# Reshaping a minibinder for a GST N-terminal domain protein

The target is a GST N-terminal domain-containing protein from an unclassified Candidatus Omnitrophota bacterium.

Target sequence: MLELFHFEDCPYCQKVRRKLEALDVSYLSHPSPGGSIKREFLNRFMPDLQFPLLVDVEKNIFMFESDDICNYLEKTYAKSK

Starting minibinder: QELDLSAFLDSGESVDFIVEDYGNRAARLKVFAYLLRELEQFPDYRIEVFSEDENSETWAIEFTRNGKPHVLYVKLKKDGSFSFRMEEKQ

Modelled complex:
Amino acid sequence: MLELFHFEDCPYCQKVRRKLEALDVSYLSHPSPGGSIKREFLNRFMPDLQFPLLVDVEKNIFMFESDDICNYLEKTYAKSK
Amino acid sequence: QELDLSAFLDSGESVDFIVEDYGNRAARLKVFAYLLRELEQFPDYRIEVFSEDENSETWAIEFTRNGKPHVLYVKLKKDGSFSFRMEEKQ
Repeated sequence: MLELFHFEDCPYCQKVRRKLEALDVSYLSHPSPGGSIKREFLNRFMPDLQFPLLVDVEKNIFMFESDDICNYLEKTYAKSK
Repeated sequence: QELDLSAFLDSGESVDFIVEDYGNRAARLKVFAYLLRELEQFPDYRIEVFSEDENSETWAIEFTRNGKPHVLYVKLKKDGSFSFRMEEKQ
């Protein structure tokens, strides 16, 4: 299952969300707004956490950086999905 | 895969489940991703800070399973280890 950790007013997250929409790819959304308890919990596991974070546990993917994420999504899902 | 959190949560056991390789960034994210995915099946789950001391912090995740309130404790230690312990509340 593809998963995205993101928040609404993040421009880099928007780039990834738009790529997922263009590729017609479904994913589990993990909203992580600043000030939320979920964000704090994530930060304790990952002190240098960045958003967006793309996760695909089955493929062992844990990816930061919106441009790298978009390139991965295009390579992986473009034609077949 | 290397962590069967789903089987632990289904067991209902109150024993500790310890993960010792969490200095690895990817392994730690993997454990967290599995945890959140499993918790999403319980739509009332809530995460709260339970306690902190000199060597660790403990997070409490409350949810309802089979009509009964449960708490999953996630303990993060300064030495890099973490553990899970689940309790059913009466």

Every structure and outcome here comes from computer prediction, with nothing measured in the lab.

## 1. What does arginine do at position 30?

Lys30Arg comes out behind in the prediction. The binder's helix 2 lysine lies against the target's Val57 and Phe62, where a bulkier tip may fit poorly, though the mutant's placement is uncertain. The starting design remains the template, the best so far.

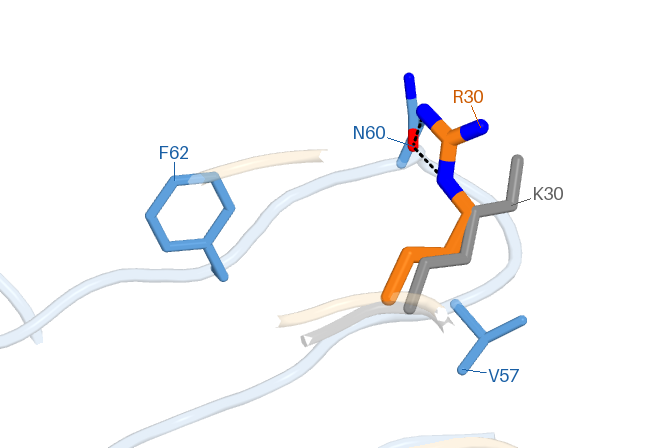
Lys30Arg near the target's Val57, Asn60 and Phe62, with the old side chain gray, the new one orange and target residues blue. These views use one predicted model apiece and draw its polar contacts as dashes; the text goes by what most predictions agree on, which may be fewer bonds.

## 2. How do histidine, asparagine and tyrosine fare?

Phe32His/Arg37Asn/Glu57Tyr is predicted to bind far more weakly, with no reliable docking. In the template, Phe32 meets the target's Phe5, Leu42 and Phe45, Arg37 pairs with target Glu3 and Glu58, and Glu57 with target Arg44. Both the added polarity and the missing charges could contribute.

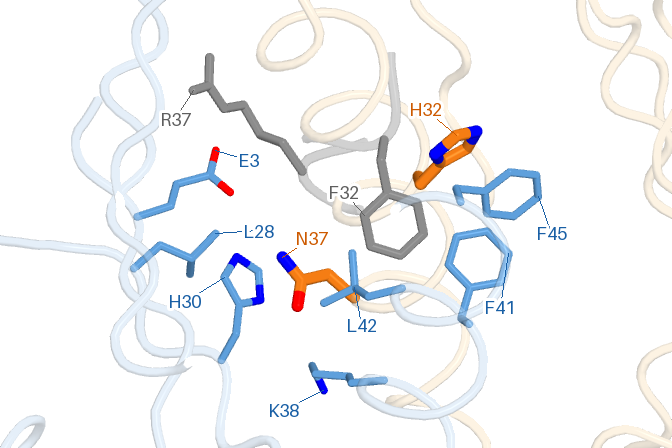
Phe32His and Arg37Asn near the target's Glu3, Leu42 and Phe45.

## 3. What happens with smaller hydrophobic side chains?

With Leu29Ala/Phe32Leu, predicted binding is stronger, and this becomes the template. Leu32 keeps the phenylalanine's partners, while Ala29 retains the target's Met46 and Phe62 but leaves Phe64. The binder's Ala26 now reaches Phe62 and its Arg25 hydrogen-bonds to target Gln50, so less bulk may let helix 2 settle better.

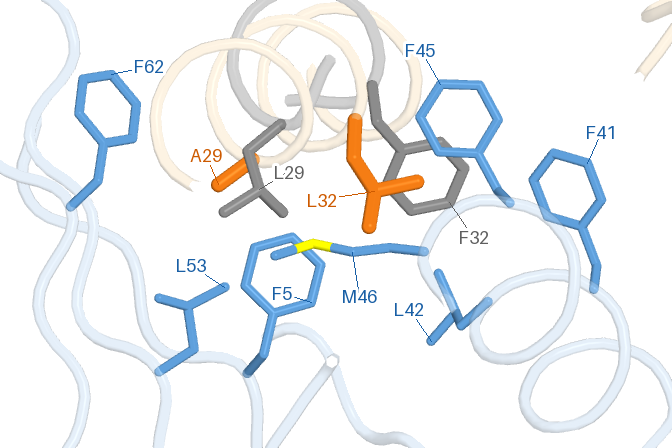
Leu29Ala and Phe32Leu among the target's Phe5, Phe45, Met46 and Phe62.

## 4. Can helix 2 trade these three side chains?

Arg28Tyr/Leu35Ile/Arg37Lys falls far behind in the prediction and cannot be placed reliably. Binder Arg28 had hydrogen-bonded to the backbone of target Phe45, Leu35 had touched target Phe41, and Arg37 had paired with the two glutamates. Charge and hydrophobicity survive at 37 and 35, but the shapes differ, and no single change can be blamed.

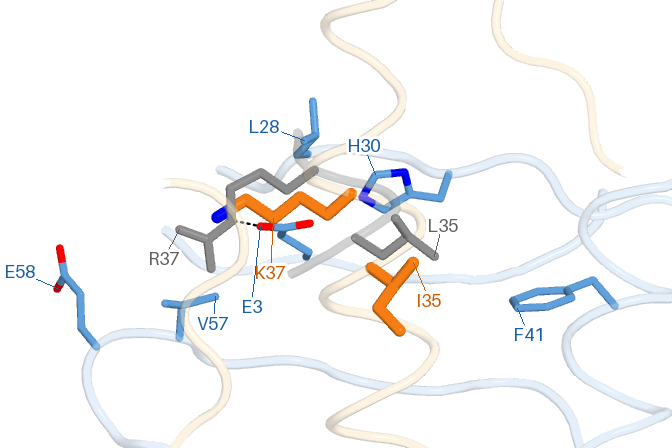
Leu35Ile and Arg37Lys near the target's Phe41, Glu3 and Glu58.

## 5. What about one change at the interface and one off it?

Glu38His/Phe82Val is expected to be a stronger binder and takes over as the template. Binder position 38 has no lasting target contact either way, and on strand 5, Val82 touches the target's Phe45 as the phenylalanine did. The contacts leave the gain unexplained.

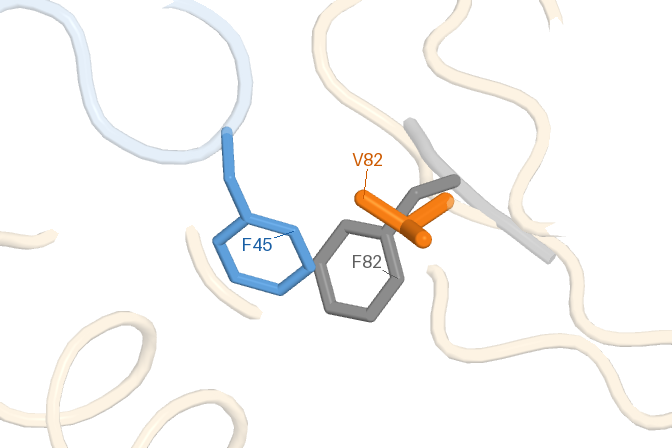
Phe82Val beside the target's Phe45.

## 6. What does proline do at position 25?

Asp10Glu/Arg25Pro comes out about level in the prediction, so the template stays. Binder position 10 is off the interface. Arg25 had touched the target's Met46 and Phe64 and held Asp48 through a salt bridge and a backbone hydrogen bond. Pro25 meets only Phe62, which binder Lys30 lets go, suggesting that the arginine's links are dispensable.

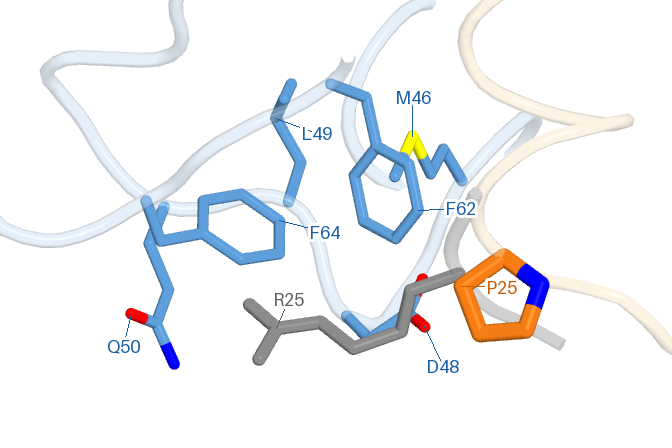
Arg25Pro near the target's Met46, Asp48 and Phe62.

## 7. How do lysine at 25 and glutamine at 30 compare?

Predicted binding is weaker for Arg25Lys/Lys30Gln. Lys25 keeps the salt bridge to target Asp48 but loses the backbone hydrogen bond. Gln30 gives up the target's Val57 and Phe62 for a hydrogen bond to Asn60, which may be a poor exchange for lysine's nonpolar stem.

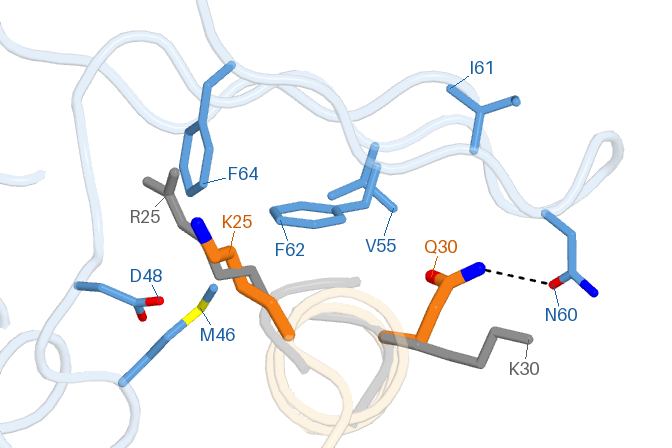
Arg25Lys and Lys30Gln near the target's Asp48, Asn60 and Phe62.

## 8. What if the helix gains leucines and a strand gains asparagine?

Arg25Leu/Ala26Leu/Val74Asn is expected to be a much weaker binder. Both leucines reach the target's Phe62, but the links to Asp48 disappear and binder Lys30 loses Phe62. On strand 4, Val74 had touched target Phe41 and Phe45, whereas Asn74 keeps only Phe41. A polar amide plausibly suits these rings poorly.

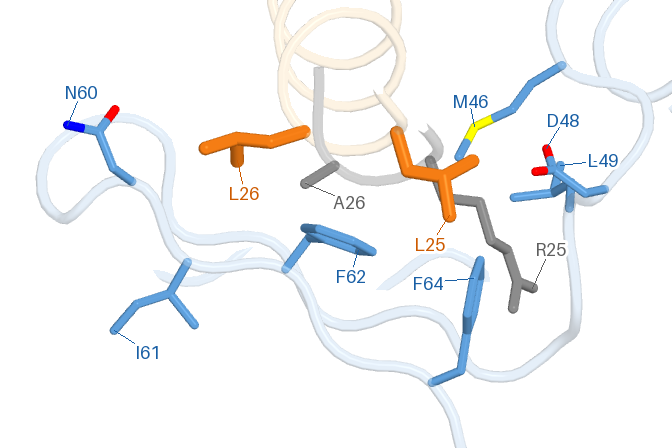
Arg25Leu and Ala26Leu near the target's Asp48, Asn60 and Phe62.

## 9. What happens beside the target's Lys38?

Glu40Arg/Ile47Gln lands far behind in the prediction, without a dependable binding mode. Binder Glu40 had only grazed target Lys38, while Ile47 on strand 2 had rested against Lys38 and Phe41. Like charges may now repel, and glutamine offers the ring less nonpolar surface.

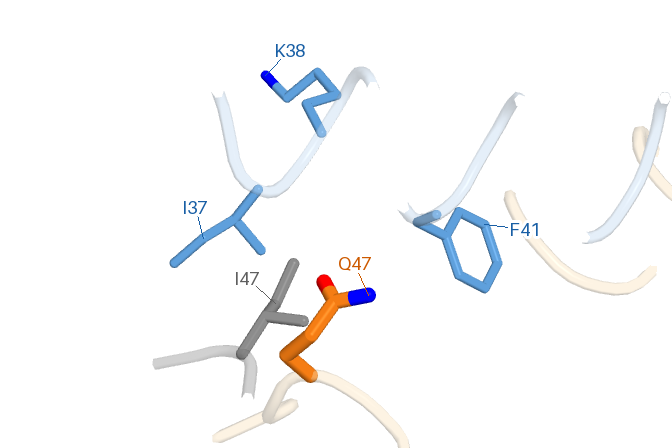
Ile47Gln near the target's Ile37, Lys38 and Phe41.

## 10. What if phenylalanine returns to position 32?

Arg25Gln/Leu32Phe is predicted to bind much more weakly, and its position is uncertain. The changes remove the charge facing target Asp48 and add bulk beside target Phe5, Leu42 and Phe45. The starting design accommodated Phe32, so the ring alone may not explain the drop.

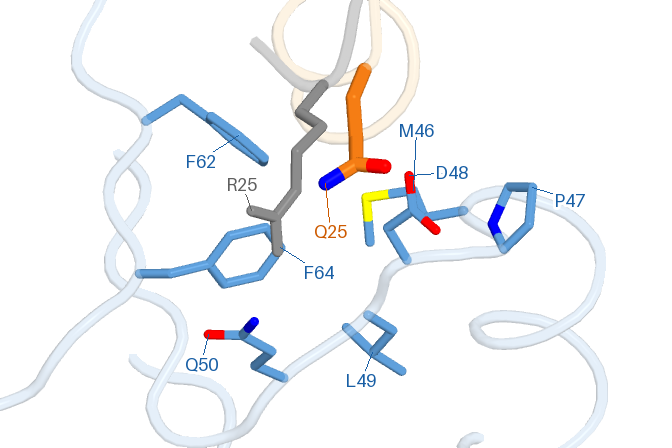
Arg25Gln near the target's Asp48, Gln50 and Phe64.

## 11. Does the sign of the charge at position 57 matter?

Glu57Lys leaves predicted binding far weaker, with no trustworthy docking. The glutamate on the binder's strand 3 forms a salt bridge with target Arg44, and lysine probably turns that attraction into repulsion. Because this change comes alone, it is good evidence for keeping the acid.

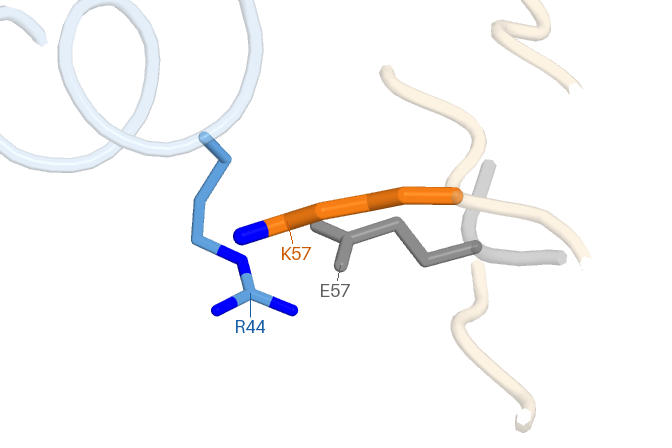
Glu57Lys, laid onto the template's pose, beside the target's Arg44.

## 12. How do arginine, tryptophan and serine fare?

Leu36Arg/Glu57Trp/Val82Ser comes out far behind in the prediction and finds no settled placement. Binder Leu36 had touched target Phe5 and His30, and Val82 had touched Phe45. Putting charged or polar groups by these rings, while removing the salt bridge to target Arg44, could hurt at any of the sites.

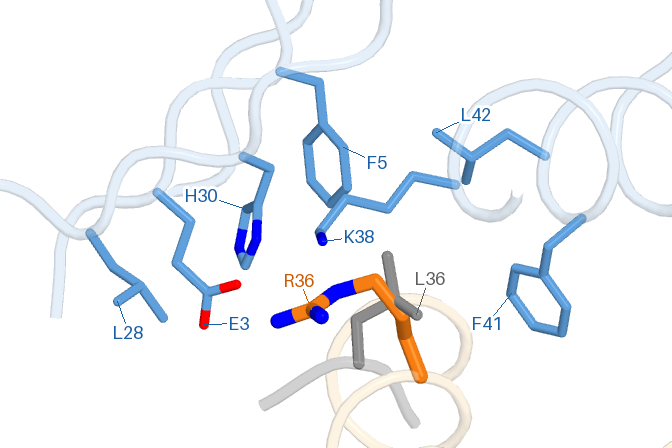
Leu36Arg near the target's Phe5, His30 and Leu42.

## 13. What comes of exchanging one hydrophobic residue for another?

Phe17Leu/Val31Leu/Leu36Met is predicted to bind more tightly and becomes the template. Binder position 17 stays off the interface, and Leu31 keeps the contact with target Phe45. Flexible Met36 holds the target's Phe5 and trades His30 for Leu42, perhaps fitting the hydrophobic patch better. The binder's Tyr45 also gains a hydrogen bond to target Lys38.

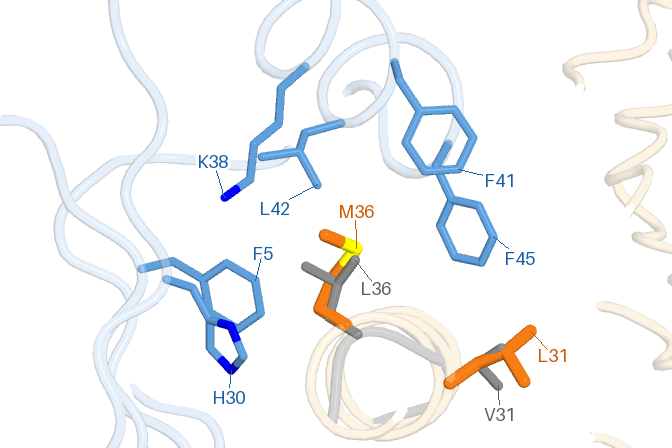
Val31Leu and Leu36Met near the target's Phe5, Leu42 and Phe45.

## 14. What do valine, proline and aspartate do along helix 2?

Ala26Val/Leu31Pro/Glu40Asp leaves predicted binding essentially unchanged, and the template is kept. Val26 adds target Phe64 to its Phe62 contact, and Pro31 still touches Phe45. Asp40 swaps a salt bridge with target Lys38 for a hydrogen bond to His30, while binder Arg25 loses its polar links to Asp48. Gains and losses may cancel.

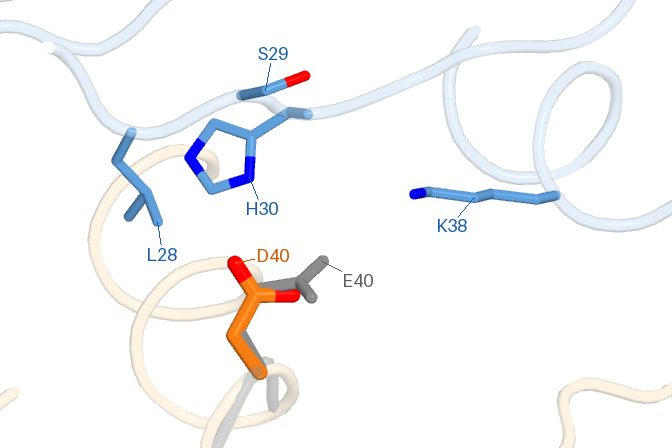
Glu40Asp near the target's His30 and Lys38.

## 15. How does valine compare with leucine at position 32?

Leu32Val is expected to be a weaker binder. Leucine reaches the target's Phe5, Leu42, Phe45 and Leu49, but valine touches only Phe45, a contact that binder Arg28 now loses. Valine seems too short to fill this pocket.

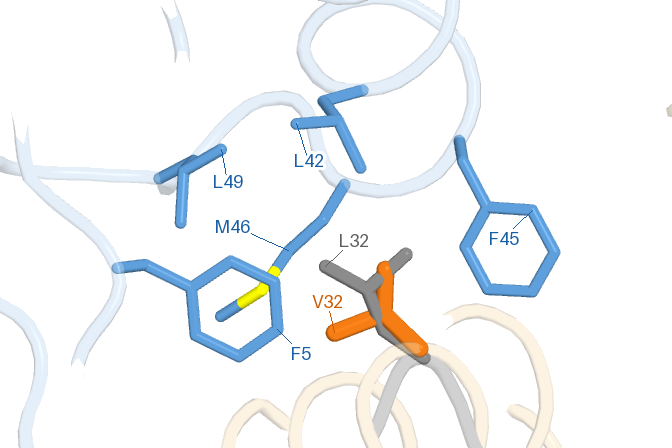
Leu32Val among the target's Phe5, Leu42, Phe45 and Leu49.

## 16. What if helix 2 becomes more acidic?

Arg25Val/Ala29Glu/Arg37Glu is predicted to bind far more weakly, with no clear docking. Val25 cannot pair with target Asp48, and Glu29 puts charge where alanine met target Met46 and Phe62. Glu37 would face the target's Glu3 and Glu58, likely repelling its former partners.

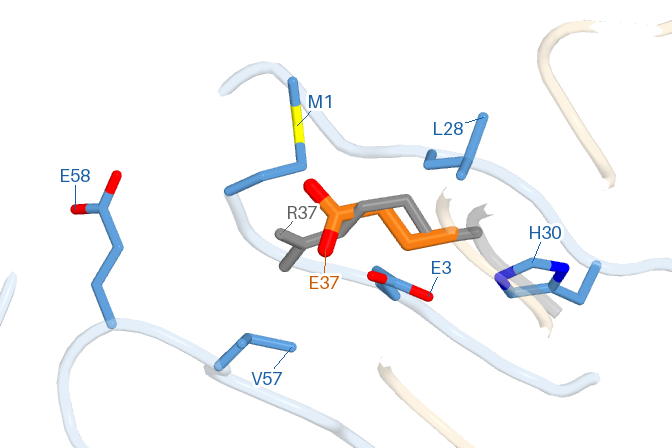
Arg37Glu near the target's Glu3 and Glu58.

## 17. What does proline at 25 do on its own?

Arg25Pro comes out ahead in the prediction and is carried forward. The arginine's bonds to target Asp48 and Gln50 vanish, and proline only brushes Met46 and Asp48. Binder Glu40 gains a hydrogen bond to target His30, while Arg37 loses target Glu58. These contacts do not clearly explain the gain, and mutant 6 suggests that it depends on the surrounding sequence.

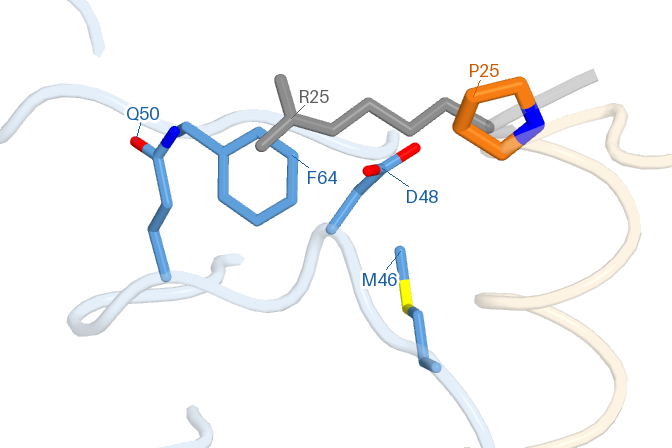
Arg25Pro near the target's Met46, Asp48 and Gln50.

## What does this target want?

The best design combines Phe17Leu/Arg25Pro/Leu29Ala/Val31Leu/Phe32Leu/Leu36Met/Glu38His/Phe82Val. It is predicted to bind far more tightly than the starting design, with a confidently modelled interface.

Final sequence: QELDLSAFLDSGESVDLIVEDYGNPAARAKLLAYLMRHLEQFPDYRIEVFSEDENSETWAIEFTRNGKPHVLYVKLKKDGSVSFRMEEKQ

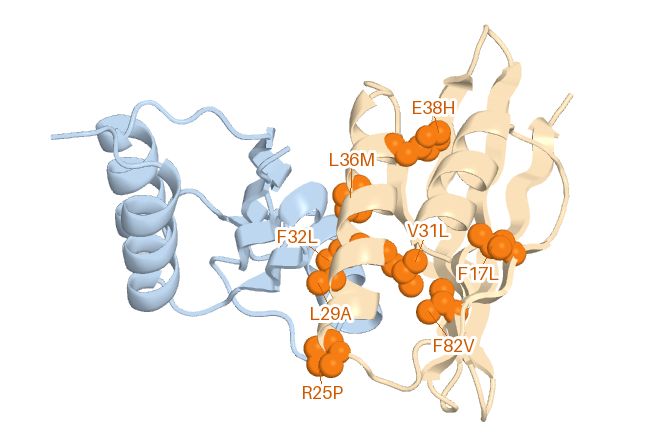
The final complex, with the target pale blue, the binder pale orange and side chains that differ from the start as orange spheres.

The predictions favor well-fitted hydrophobic cover for the target's Phe5, Phe41, Leu42 and Phe45. Helix 2 supplies Leu31, Leu32, Leu35 and Met36, and the sheet adds Ile47, Trp59, Ile61, Val74, Leu76 and Phe84. Position 32 prefers leucine to valine. Against target Phe62, the favored design uses alanines at 26 and 29 and lysine at 30, where arginine does worse.

Around this core, the predictions favor an acid at binder position 57 facing target Arg44. The best design also keeps Arg37 opposite target Glu3, Glu40 by target Lys38, and Arg28 at the backbone of target Phe45, though none is tested alone. Position 25 can take proline and needs no salt bridge. Avoid reversing the paired charges or putting polar side chains against the hydrophobic patch, bearing in mind that most of this evidence comes from combined changes.